The target is a YbaK/aminoacyl-tRNA synthetase-associated domain-containing protein from Pseudomonadota: MDIMARLADWHITPPLIEHPPLHSCDDADRLLVDRPGTRLKNLFLRDNYGRKHALLLTPPNKQVDLKALSRQQGWSRLGFASAERLDRYLGVAPGHVSVLALVNDAQQQVELWLDEDLQDGDNFHCHPLRNTATVLLSRADLQRFTEQTGHTPVWLPVPSF
The starting design is a nanobody, and it serves as the first baseline: QVQLQESGGGLVQPGGSLRLSCAASGSISSFSWMGWYRQPPGKQREWVATILSDGSTMYADSVKGRFAISRDNAKNTVYLQMNDLKPEDTAVYYCNAVGKRSDSWGQGTQVTVSS
Every structure and every effect described here is a computed prediction; no laboratory binding measurement stands behind any of it.

What happens when the smallest side chain in CDR3 grows by a single carbon? The first mutant carries G99->A. Residues are counted straight along each chain as shown, so G99 is the binder's 99th residue. In the baseline its backbone makes an H-bond to the target's R35.

The outcome is a predicted tie, and the baseline stays as it is. A99 now comes only loosely near R35, without the steady H-bond. Since G99 has no side chain and A99 only a tiny one, the likely reading is that little is added here and little is lost.

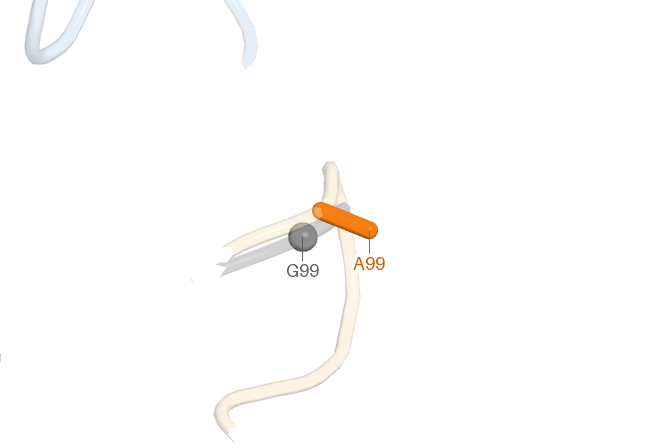
The G99->A mutation in close-up, with the old side chain in gray and the new one in orange; no target residue, which would be blue, lies close enough to be drawn. Only one of the repeated predictions is pictured each time, with dashes for its possible hydrogen bonds; the discussion ignores those that don't recur across predictions.

Can a positive charge replace a large aromatic ring in CDR1 while a negative charge enters CDR3? This mutant combines W33->K and G99->D. The binder's W33 lies against the target's H19, P20 and L31 and makes an H-bond to the backbone of L31. G99 offers its backbone H-bond to R35.

The model expects a large loss, so neither mutation is kept. It no longer settles on a reliable placement for the binder, which leaves no new contacts to interpret. One inference is that a charged K33 is a poor substitute for an aromatic ring beside P20 and L31, but the two mutations are not separated.

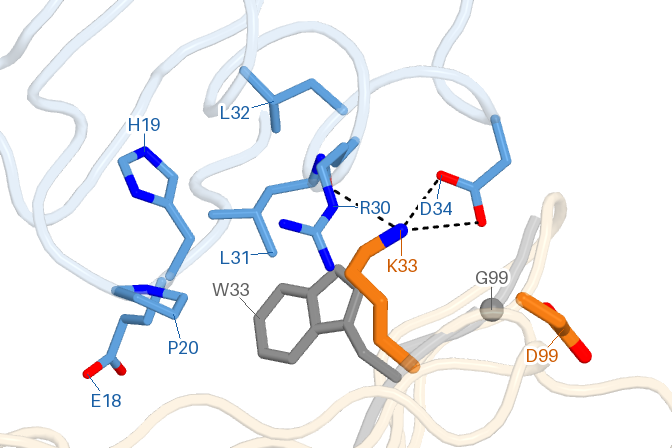
The W33->K and G99->D mutations, with the target's E18, H19, P20, R30, L31, L32 and D34 drawn.

What if one aromatic residue is exchanged for another in CDR1, and an aliphatic one becomes aromatic in CDR2? The mutations are W33->Y and L52->F. W33 has the contacts just described, and the binder's L52 packs against the target's R30 and L31.

Here there is a predicted gain, and both mutations enter the baseline. Y33 keeps P20, L31 and the H-bond to the backbone of L31, but lets go of H19. F52 still covers R30 and L31. The whole pose shifts: the binder's D54 forms a salt bridge with R30, while S32 loses its H-bond to D34. The new pairing of opposite charges may account for part of the gain, though the credit cannot be divided between the two mutations.

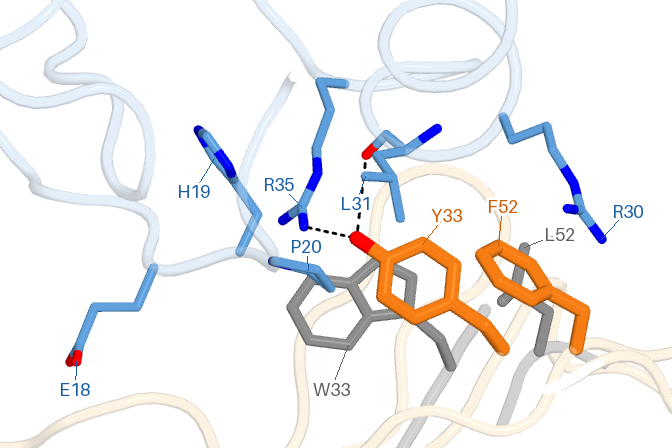
The W33->Y and L52->F mutations, with the target's E18, H19, P20, R30, L31 and R35 drawn.

How does the interface respond to four mutations spread over all three loops? They are S32->R in CDR1, S56->D in CDR2, and G99->A and K100->R in CDR3. In the new baseline S32 makes only slight contact with the target's V33, S56 has an H-bond to R30, G99 has no steady contact, and K100 packs against D34.

The mutant shows a predicted gain, and all four mutations are carried forward. R32 and R100 both form salt bridges with D34, and R100 also keeps its packing there. D56 turns the H-bond to R30 into a salt bridge, while A99 still has no steady partner. Opposite charges now face each other at several points, which plausibly helps, but the four contributions remain tangled.

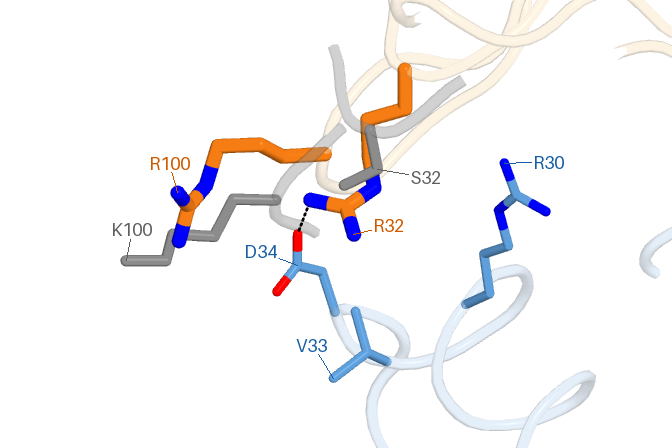
The S32->R and K100->R mutations, two of the four in this mutant, with the target's R30, V33 and D34 drawn.

Does the interface tolerate an empty position in CDR1 together with a more polar ring in CDR2? The mutations are R32->G and F52->H. R32 holds its salt bridge with D34, and F52 packs against R30 and L31.

The answer is a large predicted loss, and the baseline is unchanged. H52 does well on paper: it keeps R30 and L31 and adds an H-bond to R30. G32 touches nothing steadily, and the binder's Q44, in the framework, loses its H-bond to the target's R130. A likely factor is that glycine has no side chain with which to reach the target, though F52->H may share the blame.

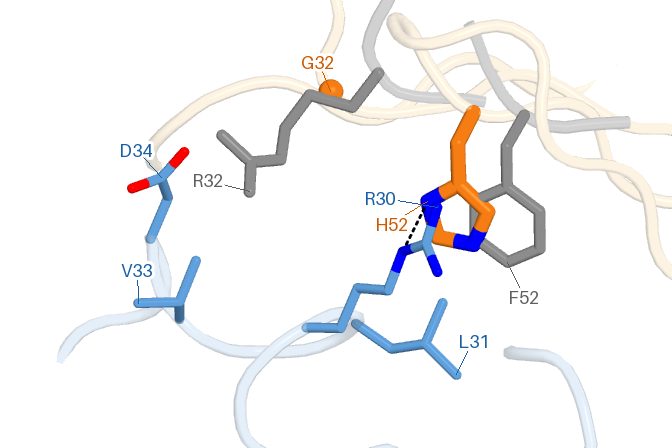
The R32->G and F52->H mutations, with the target's R30, L31, V33 and D34 drawn.

What do a polar side chain at 98 and a different positive one at 100 do to CDR3? This mutant has V98->Q and R100->K. V98 has only marginal contact with R35, whereas R100 packs against D34 and forms a salt bridge with it.

The prediction is a tie, so the baseline stands. Q98 gains H-bonds to R35 and to the backbone of E18. K100 still packs against D34 but drops the salt bridge, and Q44 loses both its H-bond to R130 and its packing there. New polar contacts and lost ones may simply offset each other.

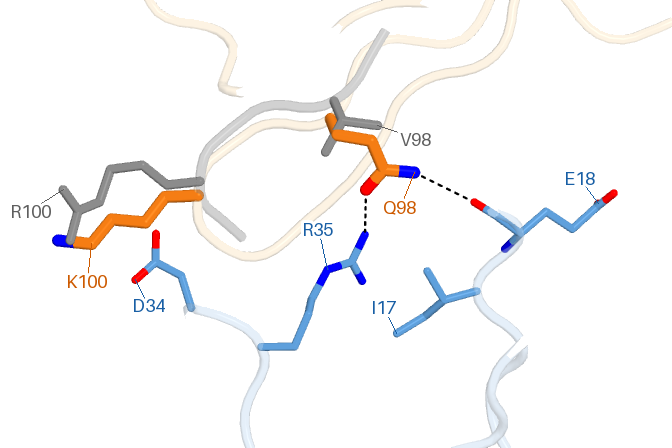
The V98->Q and R100->K mutations, with the target's I17, E18, D34 and R35 drawn.

Must positions 32 and 56 carry charges? The next mutant has R32->F in CDR1 and D56->N in CDR2, removing one charge from each. R32 is bridged to D34, and D56 to R30.

This too is a predicted tie, and neither mutation is adopted. F32 packs against the target's V33, while N56 has no steady contact. The binder's R101 steps in, with a backbone-to-backbone H-bond to V33 and packing against D34. Contact between nonpolar F32 and V33 may compensate for some of the lost charge pairing.

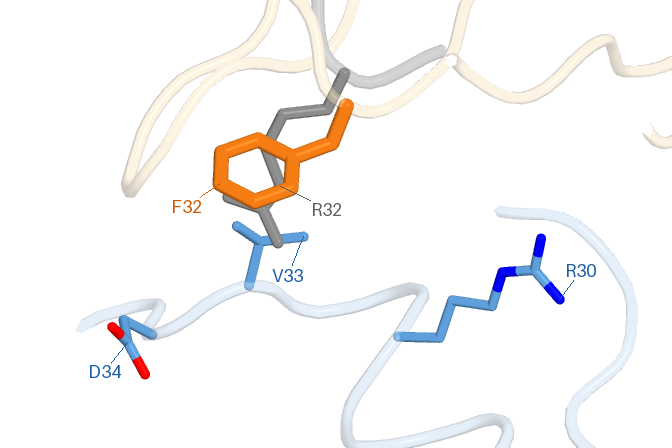
The R32->F mutation, one of the two in this mutant, with the target's R30, V33 and D34 drawn.

What does a bulky aromatic residue do at position 56? The only mutation is D56->Y, in CDR2, where D56 holds a salt bridge with R30.

A large loss is predicted, and because this mutation stands alone, the loss belongs to it. Y56 hardly meets R30, and Q44 no longer packs against R130. Y56 is both uncharged and much larger than D56. As uncharged N56 appears in a tied mutant, size may matter here as well as charge.

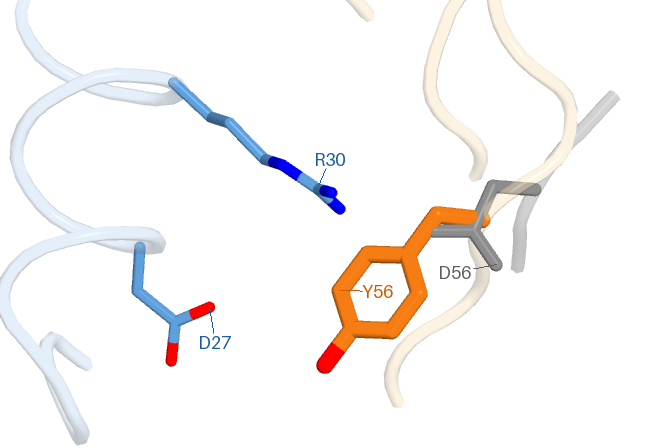
The D56->Y mutation, with the target's D27 and R30 drawn.

How much can change at once in CDR1, CDR2 and CDR3? The mutations are Y33->M, F52->Y, D56->P and D103->Q. Y33 packs against P20 and L31 and makes an H-bond to the backbone of L31; F52 packs against R30 and L31; D56 is bridged to R30, and D103 to R35.

The result is a predicted loss, and the baseline stays. M33 keeps the packing but not the H-bond, Y52 keeps R30 but not L31, P56 has no steady contact, and Q103 only grazes I17, E18 and R35. Elsewhere, R32 gains an H-bond to the backbone of R30, and W47 packs against the target's T132. The loss of two negative charges that had faced arginines probably contributes, although no single mutation can be singled out.

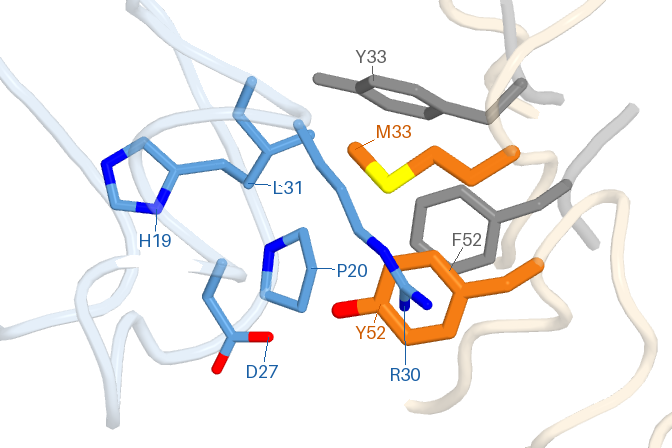
The Y33->M and F52->Y mutations, two of the four in this mutant, with the target's H19, P20, D27, R30 and L31 drawn.

What if four contact positions all become nonpolar? This mutant has T50->V, F52->L and D54->P in CDR2, plus R100->L in CDR3. T50 packs against P20, F52 against R30 and L31, D54 is bridged to R30, and R100 both packs against D34 and pairs with its charge.

The model forecasts a large loss, and nothing is kept. No dependable pose emerges, so no contacts can be compared. D54->P and R100->L remove charges that had opposing partners, which is a reasonable suspicion but not an isolated cause.

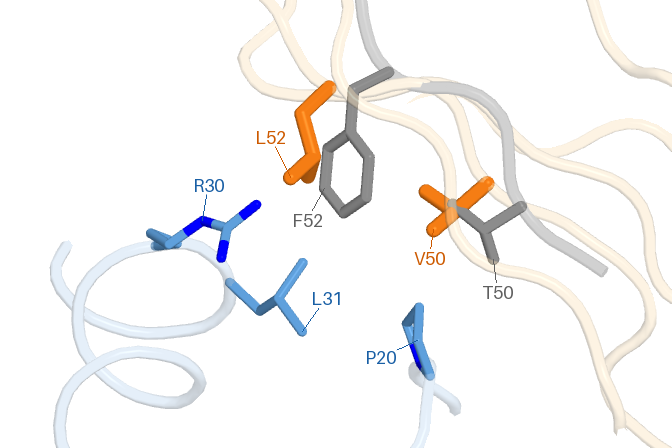
The T50->V and F52->L mutations, two of the four in this mutant, with the target's P20, R30 and L31 drawn.

Can several residues from the starting design return together? The mutations are R32->S, Y33->W, F52->L and D56->S. In the baseline, R32 and D56 form salt bridges with D34 and R30, Y33 holds P20 and L31, and F52 covers R30 and L31.

They return at the price of a large predicted loss. Yet many contacts survive: S32 has an H-bond to D34, W33 touches H19, P20 and L31 and keeps its H-bond to the backbone of L31, L52 packs against R30 and L31, and S56 has an H-bond to R30. R100 even gains an H-bond to the backbone of D34. Y37 loses its packing on E18 and H19, and Q44 its H-bond to R130. Weaker polar contacts in place of two salt bridges may play a part, but the contacts do not fully explain so large a drop.

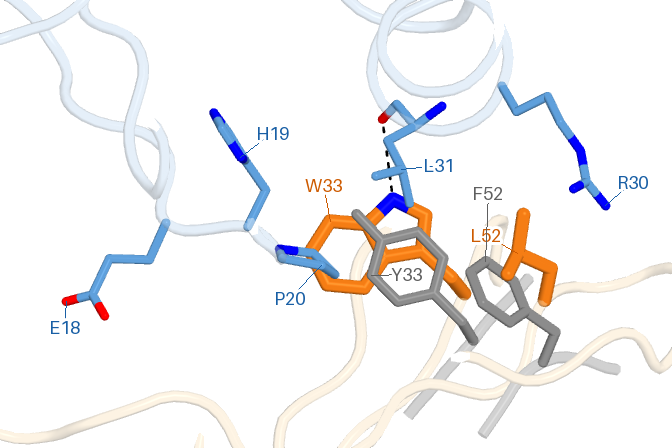
The Y33->W and F52->L mutations, two of the four in this mutant, with the target's E18, H19, P20, R30 and L31 drawn.

What does position 32 do with a small nonpolar side chain and no other mutation? R32->V replaces the CDR1 arginine that is bridged to D34.

The mutant comes out level with the baseline, a predicted tie, and the baseline keeps R32. V32 packs against V33, where R100 joins it, and R101 packs against D34. Nonpolar contact with V33 seems able to stand in for the salt bridge, which also fits the tie seen with F32.

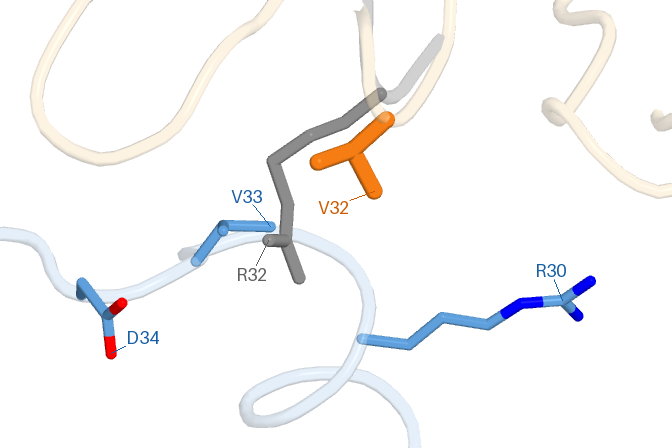
The R32->V mutation, with the target's R30, V33 and D34 drawn.

Is there room for a longer side chain at position 50? T50->M is a single mutation in CDR2, where T50 packs against P20.

The prediction is a large loss, attributable to this mutation alone. M50 actually touches more, packing against both P20 and L31. Meanwhile Y33 loses P20, and Q44 loses its H-bond and packing at R130. The larger side chain may be displacing its neighbours.

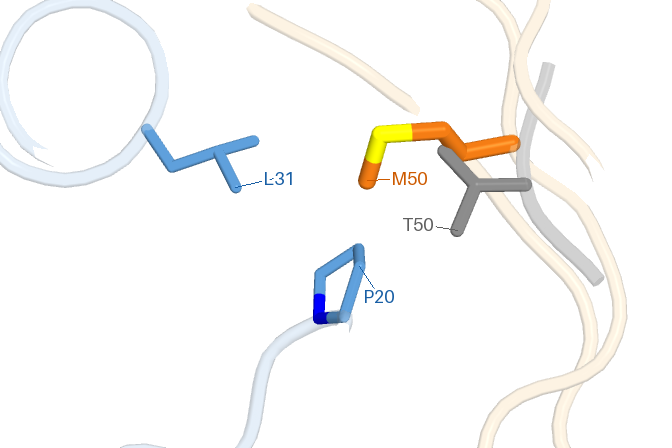
The T50->M mutation, with the target's P20 and L31 drawn.

What follows when CDR2 has a smaller nonpolar residue at 52 and a longer acid at 56? The mutations are F52->L and D56->E. F52 packs against R30 and L31, and D56 is bridged to R30.

A predicted tie follows, and the baseline is retained. E56 preserves the salt bridge with R30, as its negative charge would suggest, but L52 only skims R30. The bridges from R32 to D34 and from D54 to R30 both disappear. The contacts alone would suggest something worse than a tie.

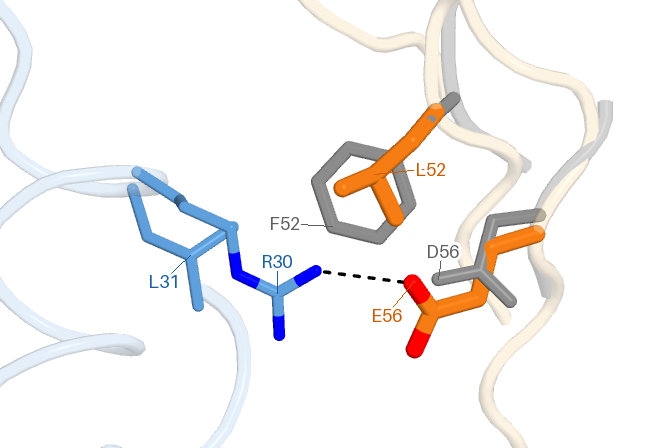
The F52->L and D56->E mutations, with the target's R30 and L31 drawn.

How does CDR2 fare with a ring at 50 and a small uncharged residue at 54? This mutant has T50->H and D54->S. T50 packs against P20, and D54 forms a salt bridge with R30.

Both mutations are dropped after a large predicted loss. H50 still packs against P20, S54 barely reaches R30, and M58 loses its packing on P20. The larger side chain at 50 is a plausible culprit, given the result for M50, but D54->S is not tested separately.

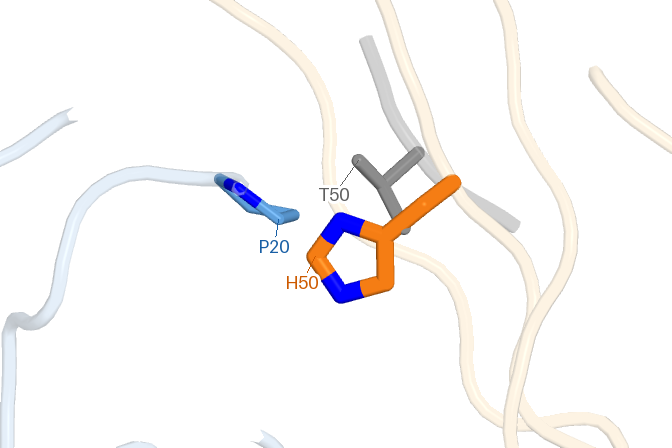
The T50->H mutation, one of the two in this mutant, with the target's P20 drawn.

What does proline do near the start of CDR3? The single mutation is V98->P, at a position where V98 has only marginal contact with R35.

This brings a predicted gain, and P98 joins the baseline. P98 itself touches R35 no more than V98 did. Around it, Y33 gains an H-bond to R35, A99 a backbone H-bond to R35, and R32 packing on D34. In exchange, Y33 and T50 lose their packing on P20, and Y37 loses H19. The benefit therefore seems indirect, and the contacts do not settle how it arises.

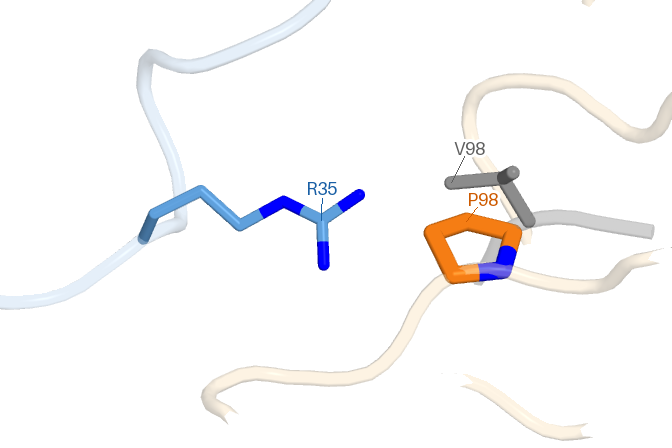
The V98->P mutation, with the target's R35 drawn.

The last baseline is the overall best, with a large predicted gain over the starting design. It carries S32->R, W33->Y, L52->F, S56->D, V98->P, G99->A and K100->R: QVQLQESGGGLVQPGGSLRLSCAASGSISSFRYMGWYRQPPGKQREWVATIFSDGDTMYADSVKGRFAISRDNAKNTVYLQMNDLKPEDTAVYYCNAPARRSDSWGQGTQVTVSS

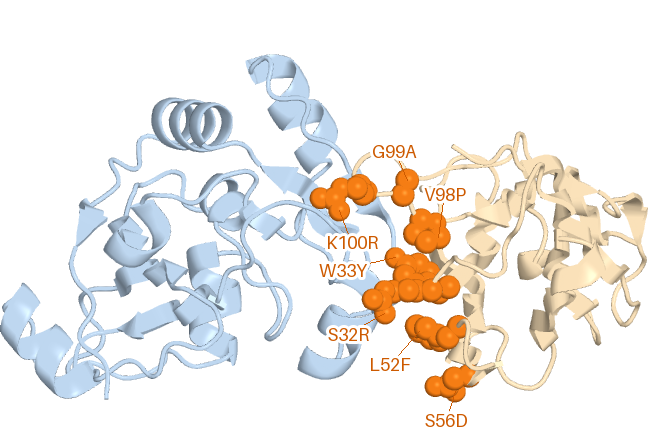
The whole final complex, with the target in pale blue, the binder in pale orange, and the side chains that differ from the starting design as orange spheres.

What, then, does this target want from a binder? The predictions, with only moderate confidence in the final interface, favor charge pairing around a nonpolar center. The target's R30 calls for negative side chains, supplied by D54 and D56. At 56, aspartate is the safest choice, glutamate appears in a tied mutant, and tyrosine is one to avoid. D103 pairs with R35 and R45 with E18; D103 is changed only within a mixed mutant that loses, and R45 is never tested.

Position 32 needs a side chain that reaches the target: arginine meets D34, while valine and phenylalanine use V33 and appear in ties. Glycine and serine occur only in losing combinations there. Position 33 favors tyrosine, which combines an aromatic ring with H-bonds; lysine and methionine do poorly, though always in company. Position 52 suits a nonpolar side chain against R30 and L31, with phenylalanine in the best design and leucine a possible alternative.

Position 50 is best left as threonine, since methionine alone costs a great deal and both other replacements sit in losing mutants. In CDR3, proline at 98 earns its place on its own, alanine at 99 is tolerated, and a positive residue at 100 suits D34. The framework residues Y37, Q44, W47, M58 in CDR2 and W105 complete the contact surface, but no mutation tests them, so keeping them is simply the cautious choice.